# Designing a minibinder for a DUF4376 domain-containing protein from Nostocaceae

Target sequence: MTYIAHTQQPVSEQTLAQAVAPELLTSREIDFYEHELYIGERLVARIVYDHADFVTERWVVMVNNAEVFRRSWWQKCFDDTQWHYSRGKLPVQEQEAPAATTGNEIMAQIAQACENLGLELVDDGIYRGDEKLGEVGFTDGNWWVIHASSGQQQKAVCESAIAGVRLLLQVADWDELLDKAFDELTADEWLLVMESEPVRELVAA

Starting binder: SELSPAQRLALLMKSLMEQYLEMKYAGGMTSQEAIARLVRENRLSDDTAAVFEDLIARHGDILRAKWERDRAARQ

Co-folded model of the target and the binder:
């Protein structure tokens, strides 16, 4: 035992692998928190982020809307999904035709994001208890958010319904950091960013 | 350097975040393509890459909003 184990000692095994076309997993990113995983054009799983409080592993691999396993970061979810698929251990994802995106579909995505984060969606916006946090929408191909505390009602672009709702939950003292240019943040201010937690659902009163 | 280890990590994360936002939102890369590229190009350890991914997960949306505001002000 004198050589690197990384050099795949059994040449015949690697040669046999070349004779079989590998089925490689690819990903399609919906947003940072959600990915669809494919073999060719067939959906085989999703990777989703668990936003709930007090969770230690937040990246979840889903098949048929059921959790199969979770890991501490995205790449492990991807690699282990490939591993389970290659060994025939991944459940079989049922294929459904995607519905066309409509106004009702957009509102359904916003409603799901609110439910995931413990918020109430009503006709005039998104609420935590009696407090209006703001609005999230989708127009001209872009997701946007309007924070209720914004006196100017300016739309900010966001990546998804969940991203917009998360922006509504963030602490108001971020407004002071948002007023500075990105390159004007000091090392000590950036340390505060790295140590800060986003606002989670804390209030049921 | 005369910066503390925590300050050095913070400035590294700031630099990685700036590059990530540019690669994703101006350059059209996906999140995980941009992360993988930055991990490779900067030879980040797994632990450092996980800190960076966690920063994006916690604050990426608000930092994107800030980055876009700064970018619009340049135009």
């Amino acid at each position: 035992m004198t050589y690197i184990a990384h050099t795949q000692q059994p040449v015949s095994e690697q040669t046999l692998a070349q004779a079989v076309a590998p089925e490689l997993l690819t990903s399609r990113e919906i947003d940072f928190y959600e990915h669809e995983l494919y073999i060719g054009e067939r959906l085989v799983a999703r990777i989703v982020y668990d936003h709930a409080d007090f969770v230690t592993e937040r990246w979840v691999v889903m098949v048929n809307n059921a959790e199969v396993f979770r890991r501490s970061w995205w790449q492990k979810c991807f690699d282990d999904t490939q591993w389970h698929y290659s060994r025939g251990k991944l459940p079989v994802q049922e294929q459904e035709a995607p519905a066309a995106t409509t106004g009702n579909e957009i509102m359904a995505q916003i409603a799901q994001a609110c439910e995931n984060l413990g918020l109430e969606l009503v006709d005039d916006g998104i609420y935590r208890g009696d407090e209006k946090l703001g609005e999230v929408g989708f127009t001209d191909g872009n997701w946007w958010v309007i924070h209720a505390s914004s006196g100017q009602q300016q739309k900010a672009v966001c990546e998804s319904a969940i991203a917009g709702v998360r922006l509504l939950l963030q602490v108001a003292d971020w407004d002071e950091l948002l007023d500075k240019a990105f390159d004007e943040l000091t090392a000590d201010e950036w340390l505060l960013v790295m140590e800060s937690e986003p606002v989670r659902e804390l209030v049921a009163a | 350097s005369e910066l503390s280890p925590a300050q050095r990590l913070a400035l590294l994360m700031k630099s990685l975040m700036e590059q990530y936002l540019e690669m994703k939102y101006a350059g059209g890369m996906t999140s995980q393509e941009a992360i993988a590229r930055l991990v490779r190009e900067n030879r980040l350890s797994d632990d450092t890459a996980a800190v960076f991914e966690d920063l994006i997960a916690r604050h990426g949306d608000i930092l994107r909003a800030k980055w876009e505001r700064d970018r619009a002000a340049r135009q």

All structures and outcomes here are computational predictions, and real binding may differ.

## T30E, E53A, L63N and D70L

Binder T30 touches target E29, while E53 hydrogen-bonds to target W59 and W74. Binder L63 rests on target F182 and W190, and D70 bonds to F182's backbone. Is this design expected to keep, gain or lose binding?

It is likely to lose a great deal, and no reliable complex emerges. Lost hydrogen bonds or a polar residue against aromatic rings could be responsible. The starting binder remains the current lead.

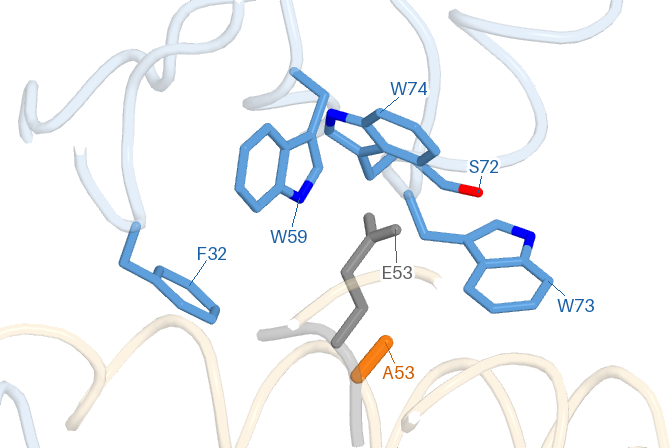
E53A beside target F32, W59, W73 and W74, with the old side chain gray, the new one orange and target residues blue. Each close-up shows one of several predicted models, with close polar atoms joined by dashes; some don't hold up in repeat predictions, and the text doesn't count them.

## K14Q

Binder K14 lies against target F182 and W190. How does glutamine alter recognition?

Predicted recognition worsens, so the mutation is set aside. Q14 still touches W190 and bonds to F182's backbone, but binder A57 and R58 lose their bonds to target R166. Trading lysine's long hydrocarbon stem for an amide may shift the fit.

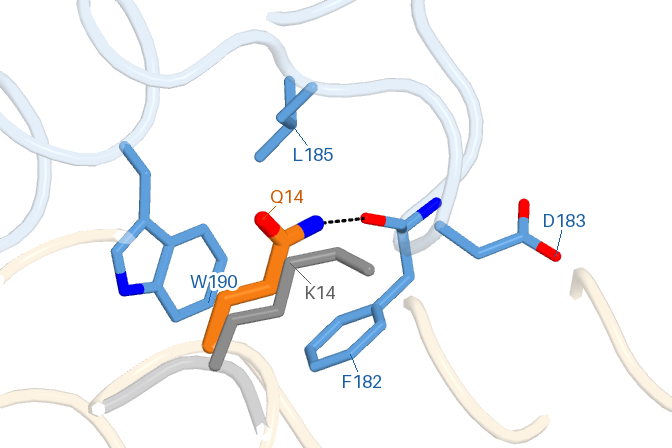
K14Q near target F182 and W190.

## D46L, A57S, L63H and W67F

Binder D46 touches target W73, A57 nestles against F32 and Y49, L63 meets F182 and W190, and W67 grazes F182. With these swaps, does the binder hold on differently?

Yes, its predicted hold is far weaker, with no dependable placement, and the current lead stays. Added polarity at 57 and 63 may suit their aromatic surroundings poorly, though neither mutation is isolated.

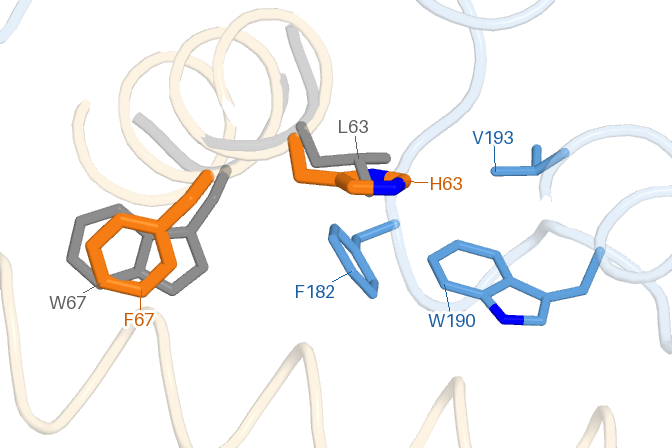
L63H and W67F, laid onto the earlier design's pose, near target F182 and W190.

## K14Q, S45T, H59K and D70E

Binder K14 contacts target F182 and W190, while S45 has no steady partner. Binder H59 sits among target W174, V193, S196 and E197, and D70 touches A181 and bonds to F182's backbone. Should we expect binding to change?

A gain is likely, and this design becomes the current lead. K59 keeps W174 and the backbone bonds to V193 and S196, and adds a bond to S196's side chain. Q14 bonds to F182's backbone, E70 keeps the aspartate's partners, and T45 stays free. Since K14Q alone fared worse, the benefit probably comes from the other mutations or the combination.

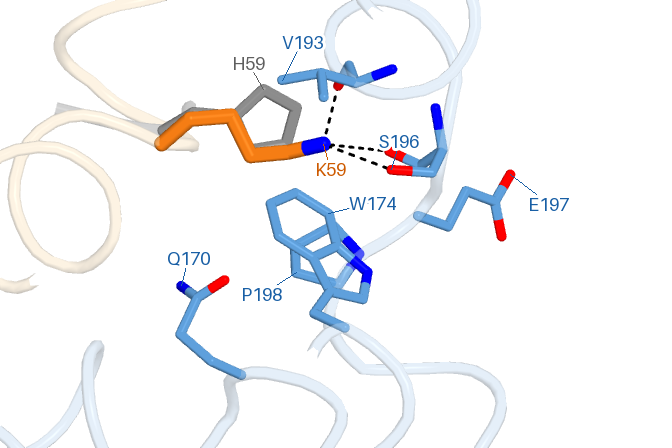
H59K among target W174, V193, S196 and E197.

## K66W and W67F

Binder K66 lies along target L178, A181 and F182 and bonds to the backbones of L178 and K180. Binder W67 touches F182. What do these mutations do to recognition?

It is predicted to worsen greatly, and both are dropped. W66 keeps the packing and the K180 bond but loses the bond to L178, while F67 loses steady contact. A flexible amine may serve this stretch of backbone better than a rigid ring, but the loss at 67 could matter too.

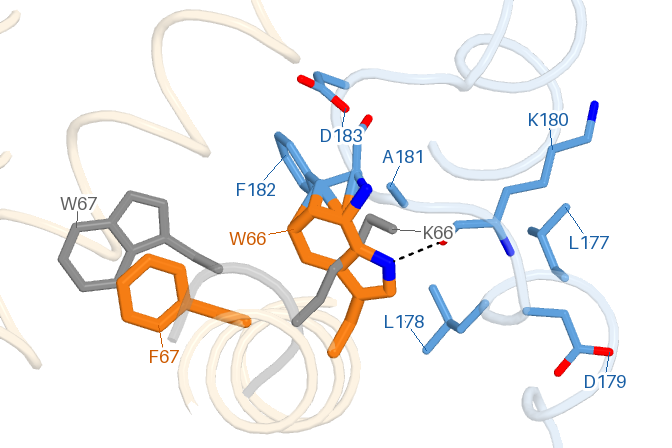
K66W and W67F beside target L178, K180, A181 and F182.

## E70Q

Binder E70 touches target A181 and bonds to F182's backbone. If we swap in glutamine, is the hold any different?

Yes, the modelled hold weakens, and E70 stays. Q70 leaves A181 but bonds to the backbones of F182 and D183, and binder R74 gains a salt bridge to target D183. These contacts do not explain the decline.

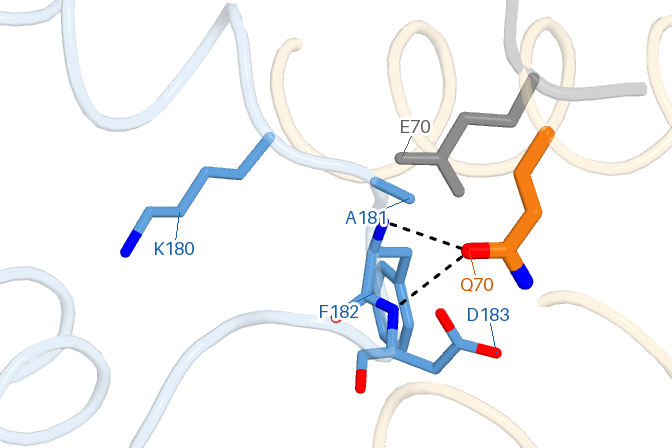
E70Q near target A181, F182 and D183.

## S31D and I56A

Binder S31 hydrogen-bonds to target E29, and both S31 and I56 touch target F32. Is binding expected to rise, fall or stay put?

It is likely to fall sharply, with no trustworthy complex, so neither mutation is kept. Aspartate could repel E29, and alanine would cover less of F32.

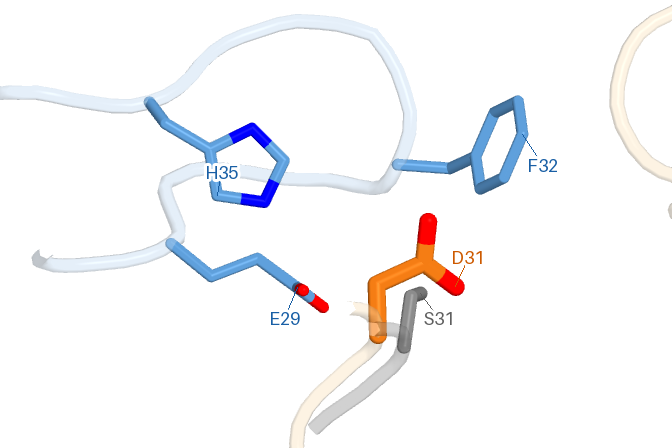
S31D, laid onto the earlier design's pose, beside target E29, F32 and H35.

## A57N, R58Q, I62P and E70I

Binder A57 fits against target F32 and Y49, and R58 bonds to M194's backbone. Binder I62 sits among target L167, Q170, W174 and L178, while E70 bonds to F182's backbone. How is recognition affected?

Predicted recognition is much poorer, the placement is uncertain, and the current lead stands. Proline could distort the third helix, or asparagine could crowd alanine's niche.

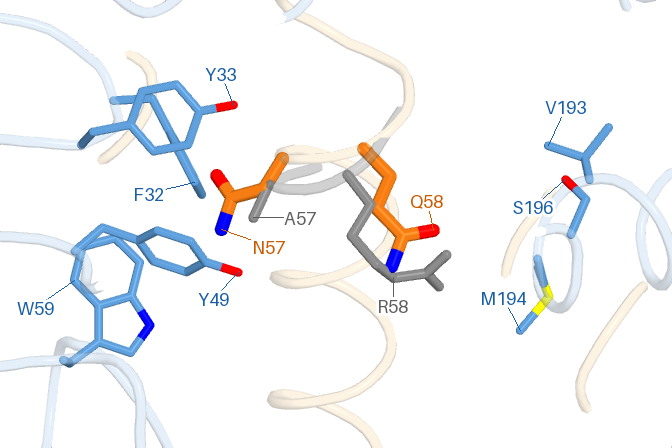
A57N and R58Q, laid onto the earlier design's pose, near target F32, Y33, Y49 and M194.

## D61P and A65L

Binder D61 touches target A163 and L167, while A65 makes no lasting contact. Does the binder hold differently with proline and leucine here?

Yes, it is predicted to hold better, and both mutations enter the current lead. P61 rests on A163, R166 and L167, and L65 also reaches L167. Nonpolar cover probably suits this patch, though either mutation could supply the gain.

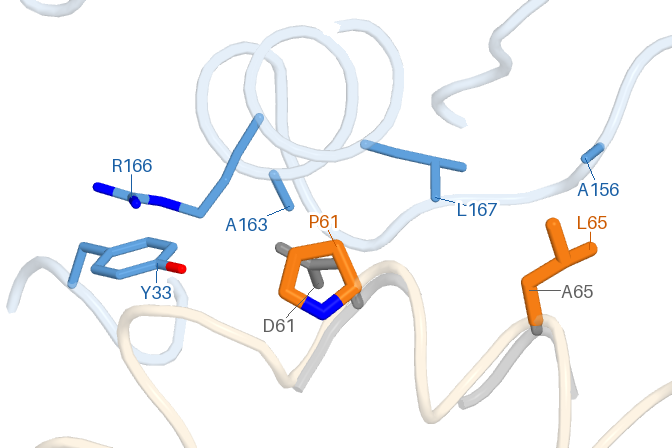
D61P and A65L against target A163, R166 and L167.

## T30P

Binder T30, in the loop before the second helix, touches target E29. Is proline expected to keep, gain or lose binding?

It is likely to gain, making this the current lead. P30 only brushes E29, but farther away binder K59 contacts target W174 and V193, and P61 shifts from A163 toward Q170. Proline may help by stiffening the loop and settling the helices.

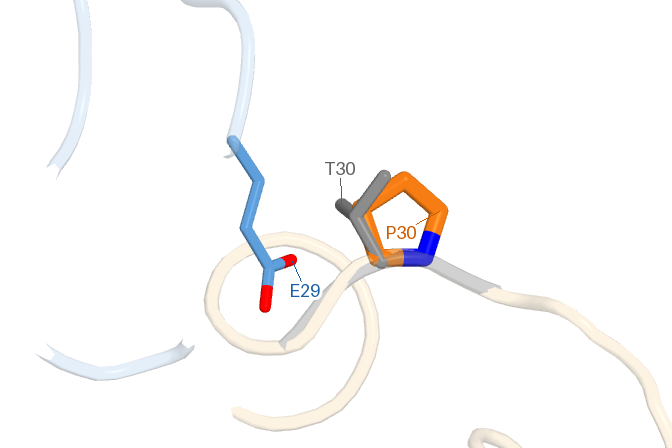
T30P beside target E29.

## A6Q and Q32A

Binder A6 lies against target L191, and Q32 against target W74. How does this pair change recognition?

Recognition is predicted to deteriorate badly, leaving no credible complex, and the pair is discarded. Glutamine may crowd L191, or alanine may be too short to reach W74.

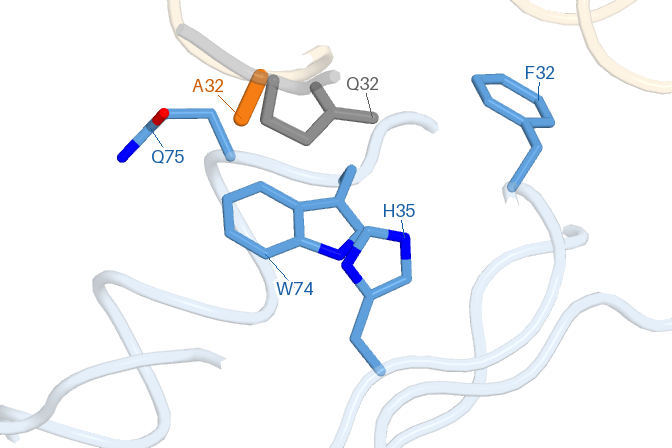
Q32A near target F32, H35 and W74.

## S31T and I62T

Binder S31 bonds to target E29 and touches F32. Binder I62 fills a pocket of target L167, Q170, V171, W174, L177 and L178. Do two threonines change the hold?

Yes, the predicted hold is far weaker and the binder finds no convincing position, so the current lead remains. T62 would bring a smaller, polar side chain into a largely oily pocket, while T31's extra methyl might disturb the fit beside E29.

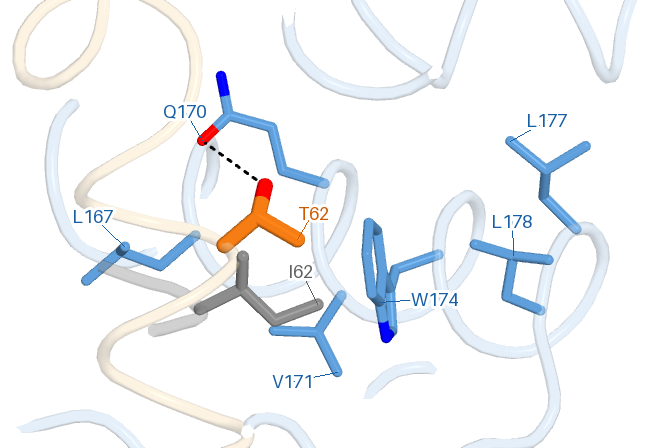
I62T among target L167, Q170, V171, W174, L177 and L178.

## E18M, Q32H, I62L and L63M

Binder E18 touches target F182, Q32 touches W74, I62 occupies the pocket by W174, and L63 meets F182 and W190. What is expected of this design's binding?

It is likely to weaken, and the design is passed over. Both methionines keep their predecessors' partners, and H32 adds target F32, H35 and W59. However, L62 no longer reaches L167, V171 or L177. Isoleucine's shape may fill the pocket better, although the other mutations cloud that inference.

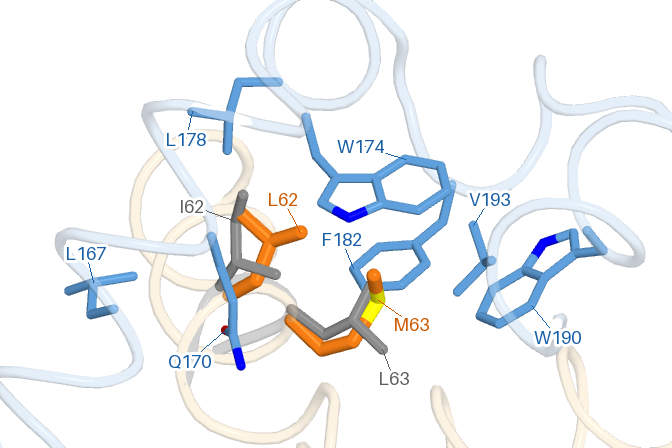
I62L and L63M near target W174, L178, F182 and W190.

## E18L, P30L, E53K and A57S

Binder E18 touches target F182, and P30 skims E29. Binder E53 bonds to target W59 and W74's backbone, while A57 sits against F32 and Y49. How does recognition respond?

It is predicted to suffer greatly, with no reliable arrangement, and none of these is kept. Lysine cannot accept hydrogen bonds as glutamate does, though a looser loop or a polar residue at 57 could also contribute.

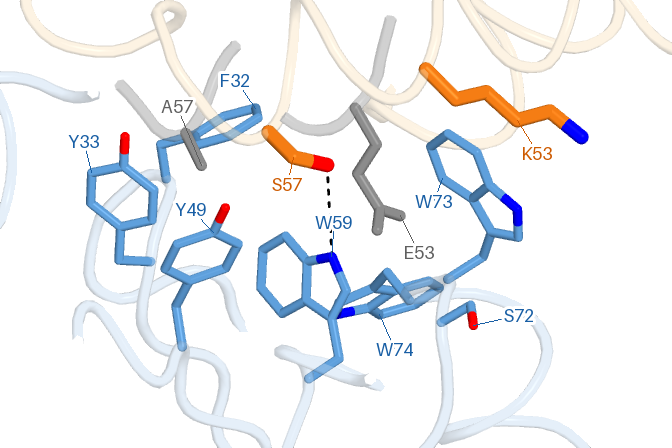
E53K and A57S near target F32, Y49, W59 and W74.

## K59H

Binder K59 lies on target W174 and bonds to V193's backbone. If histidine returns, does the binder hold any differently?

Yes, its computed hold is weaker, so K59 stays. H59 adds packing on V193 and bonds to S196, but binder P61 and I62 lose interactions with target Q170, and M17 leaves W190. Lysine's flexibility may let neighbouring residues seat better, which suggests H59K contributed to the earlier gain.

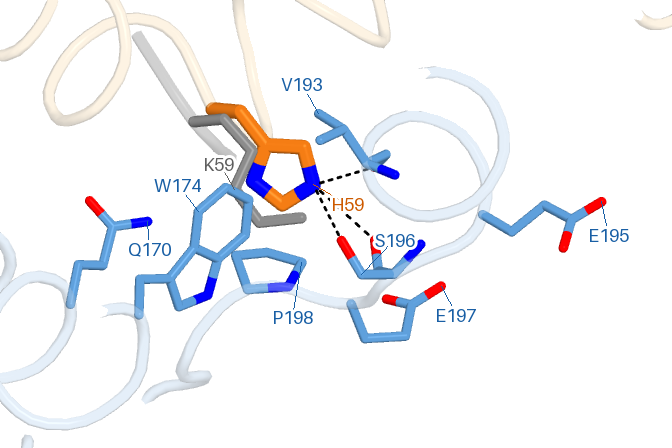
K59H among target Q170, W174, V193 and S196.

## The final design

The best design carries K14Q, T30P, S45T, H59K, D61P, A65L and D70E. It is predicted to bind far better than the starting binder, with a confidently modelled interface.

Final sequence: SELSPAQRLALLMQSLMEQYLEMKYAGGMPSQEAIARLVRENRLTDDTAAVFEDLIARKGPILRLKWERERAARQ

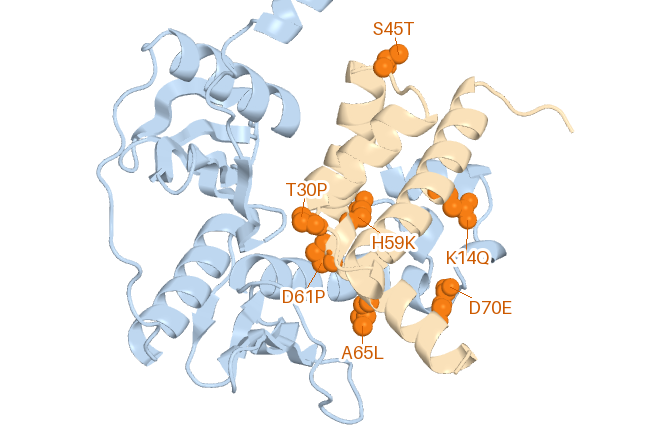
The final complex, with the target pale blue, the binder pale orange and the side chains that differ from the start as orange spheres.

## What does this target want from a binder?

The predictions favor nonpolar cover on the target's helical face: binder I62 in the pocket by W174, P61 and L65 over L167, and L63 against F182 and W190. The first helix adds small alanines at 6 and 10 against L191, and methionines at 13 and 17 against M194 and W190.

At the target's other aromatic patch, they favor keeping a small binder A57 and a bulkier I56 against F32, Q32 against W74, and E53 accepting hydrogen bonds from W59 and W74. Binder S31 and K24 pair with target E29, while flexible K59, K66 and E70 bond to the target's backbone.

Single mutations give the clearest support to P30, K59 and E70. The designs to avoid, judging less certainly from combined mutations, put polar side chains at 57, 62 or 63, an acid at 31, a bulky ring at 66, or remove the acid at 53. Extra contacts alone do not ensure better predicted binding.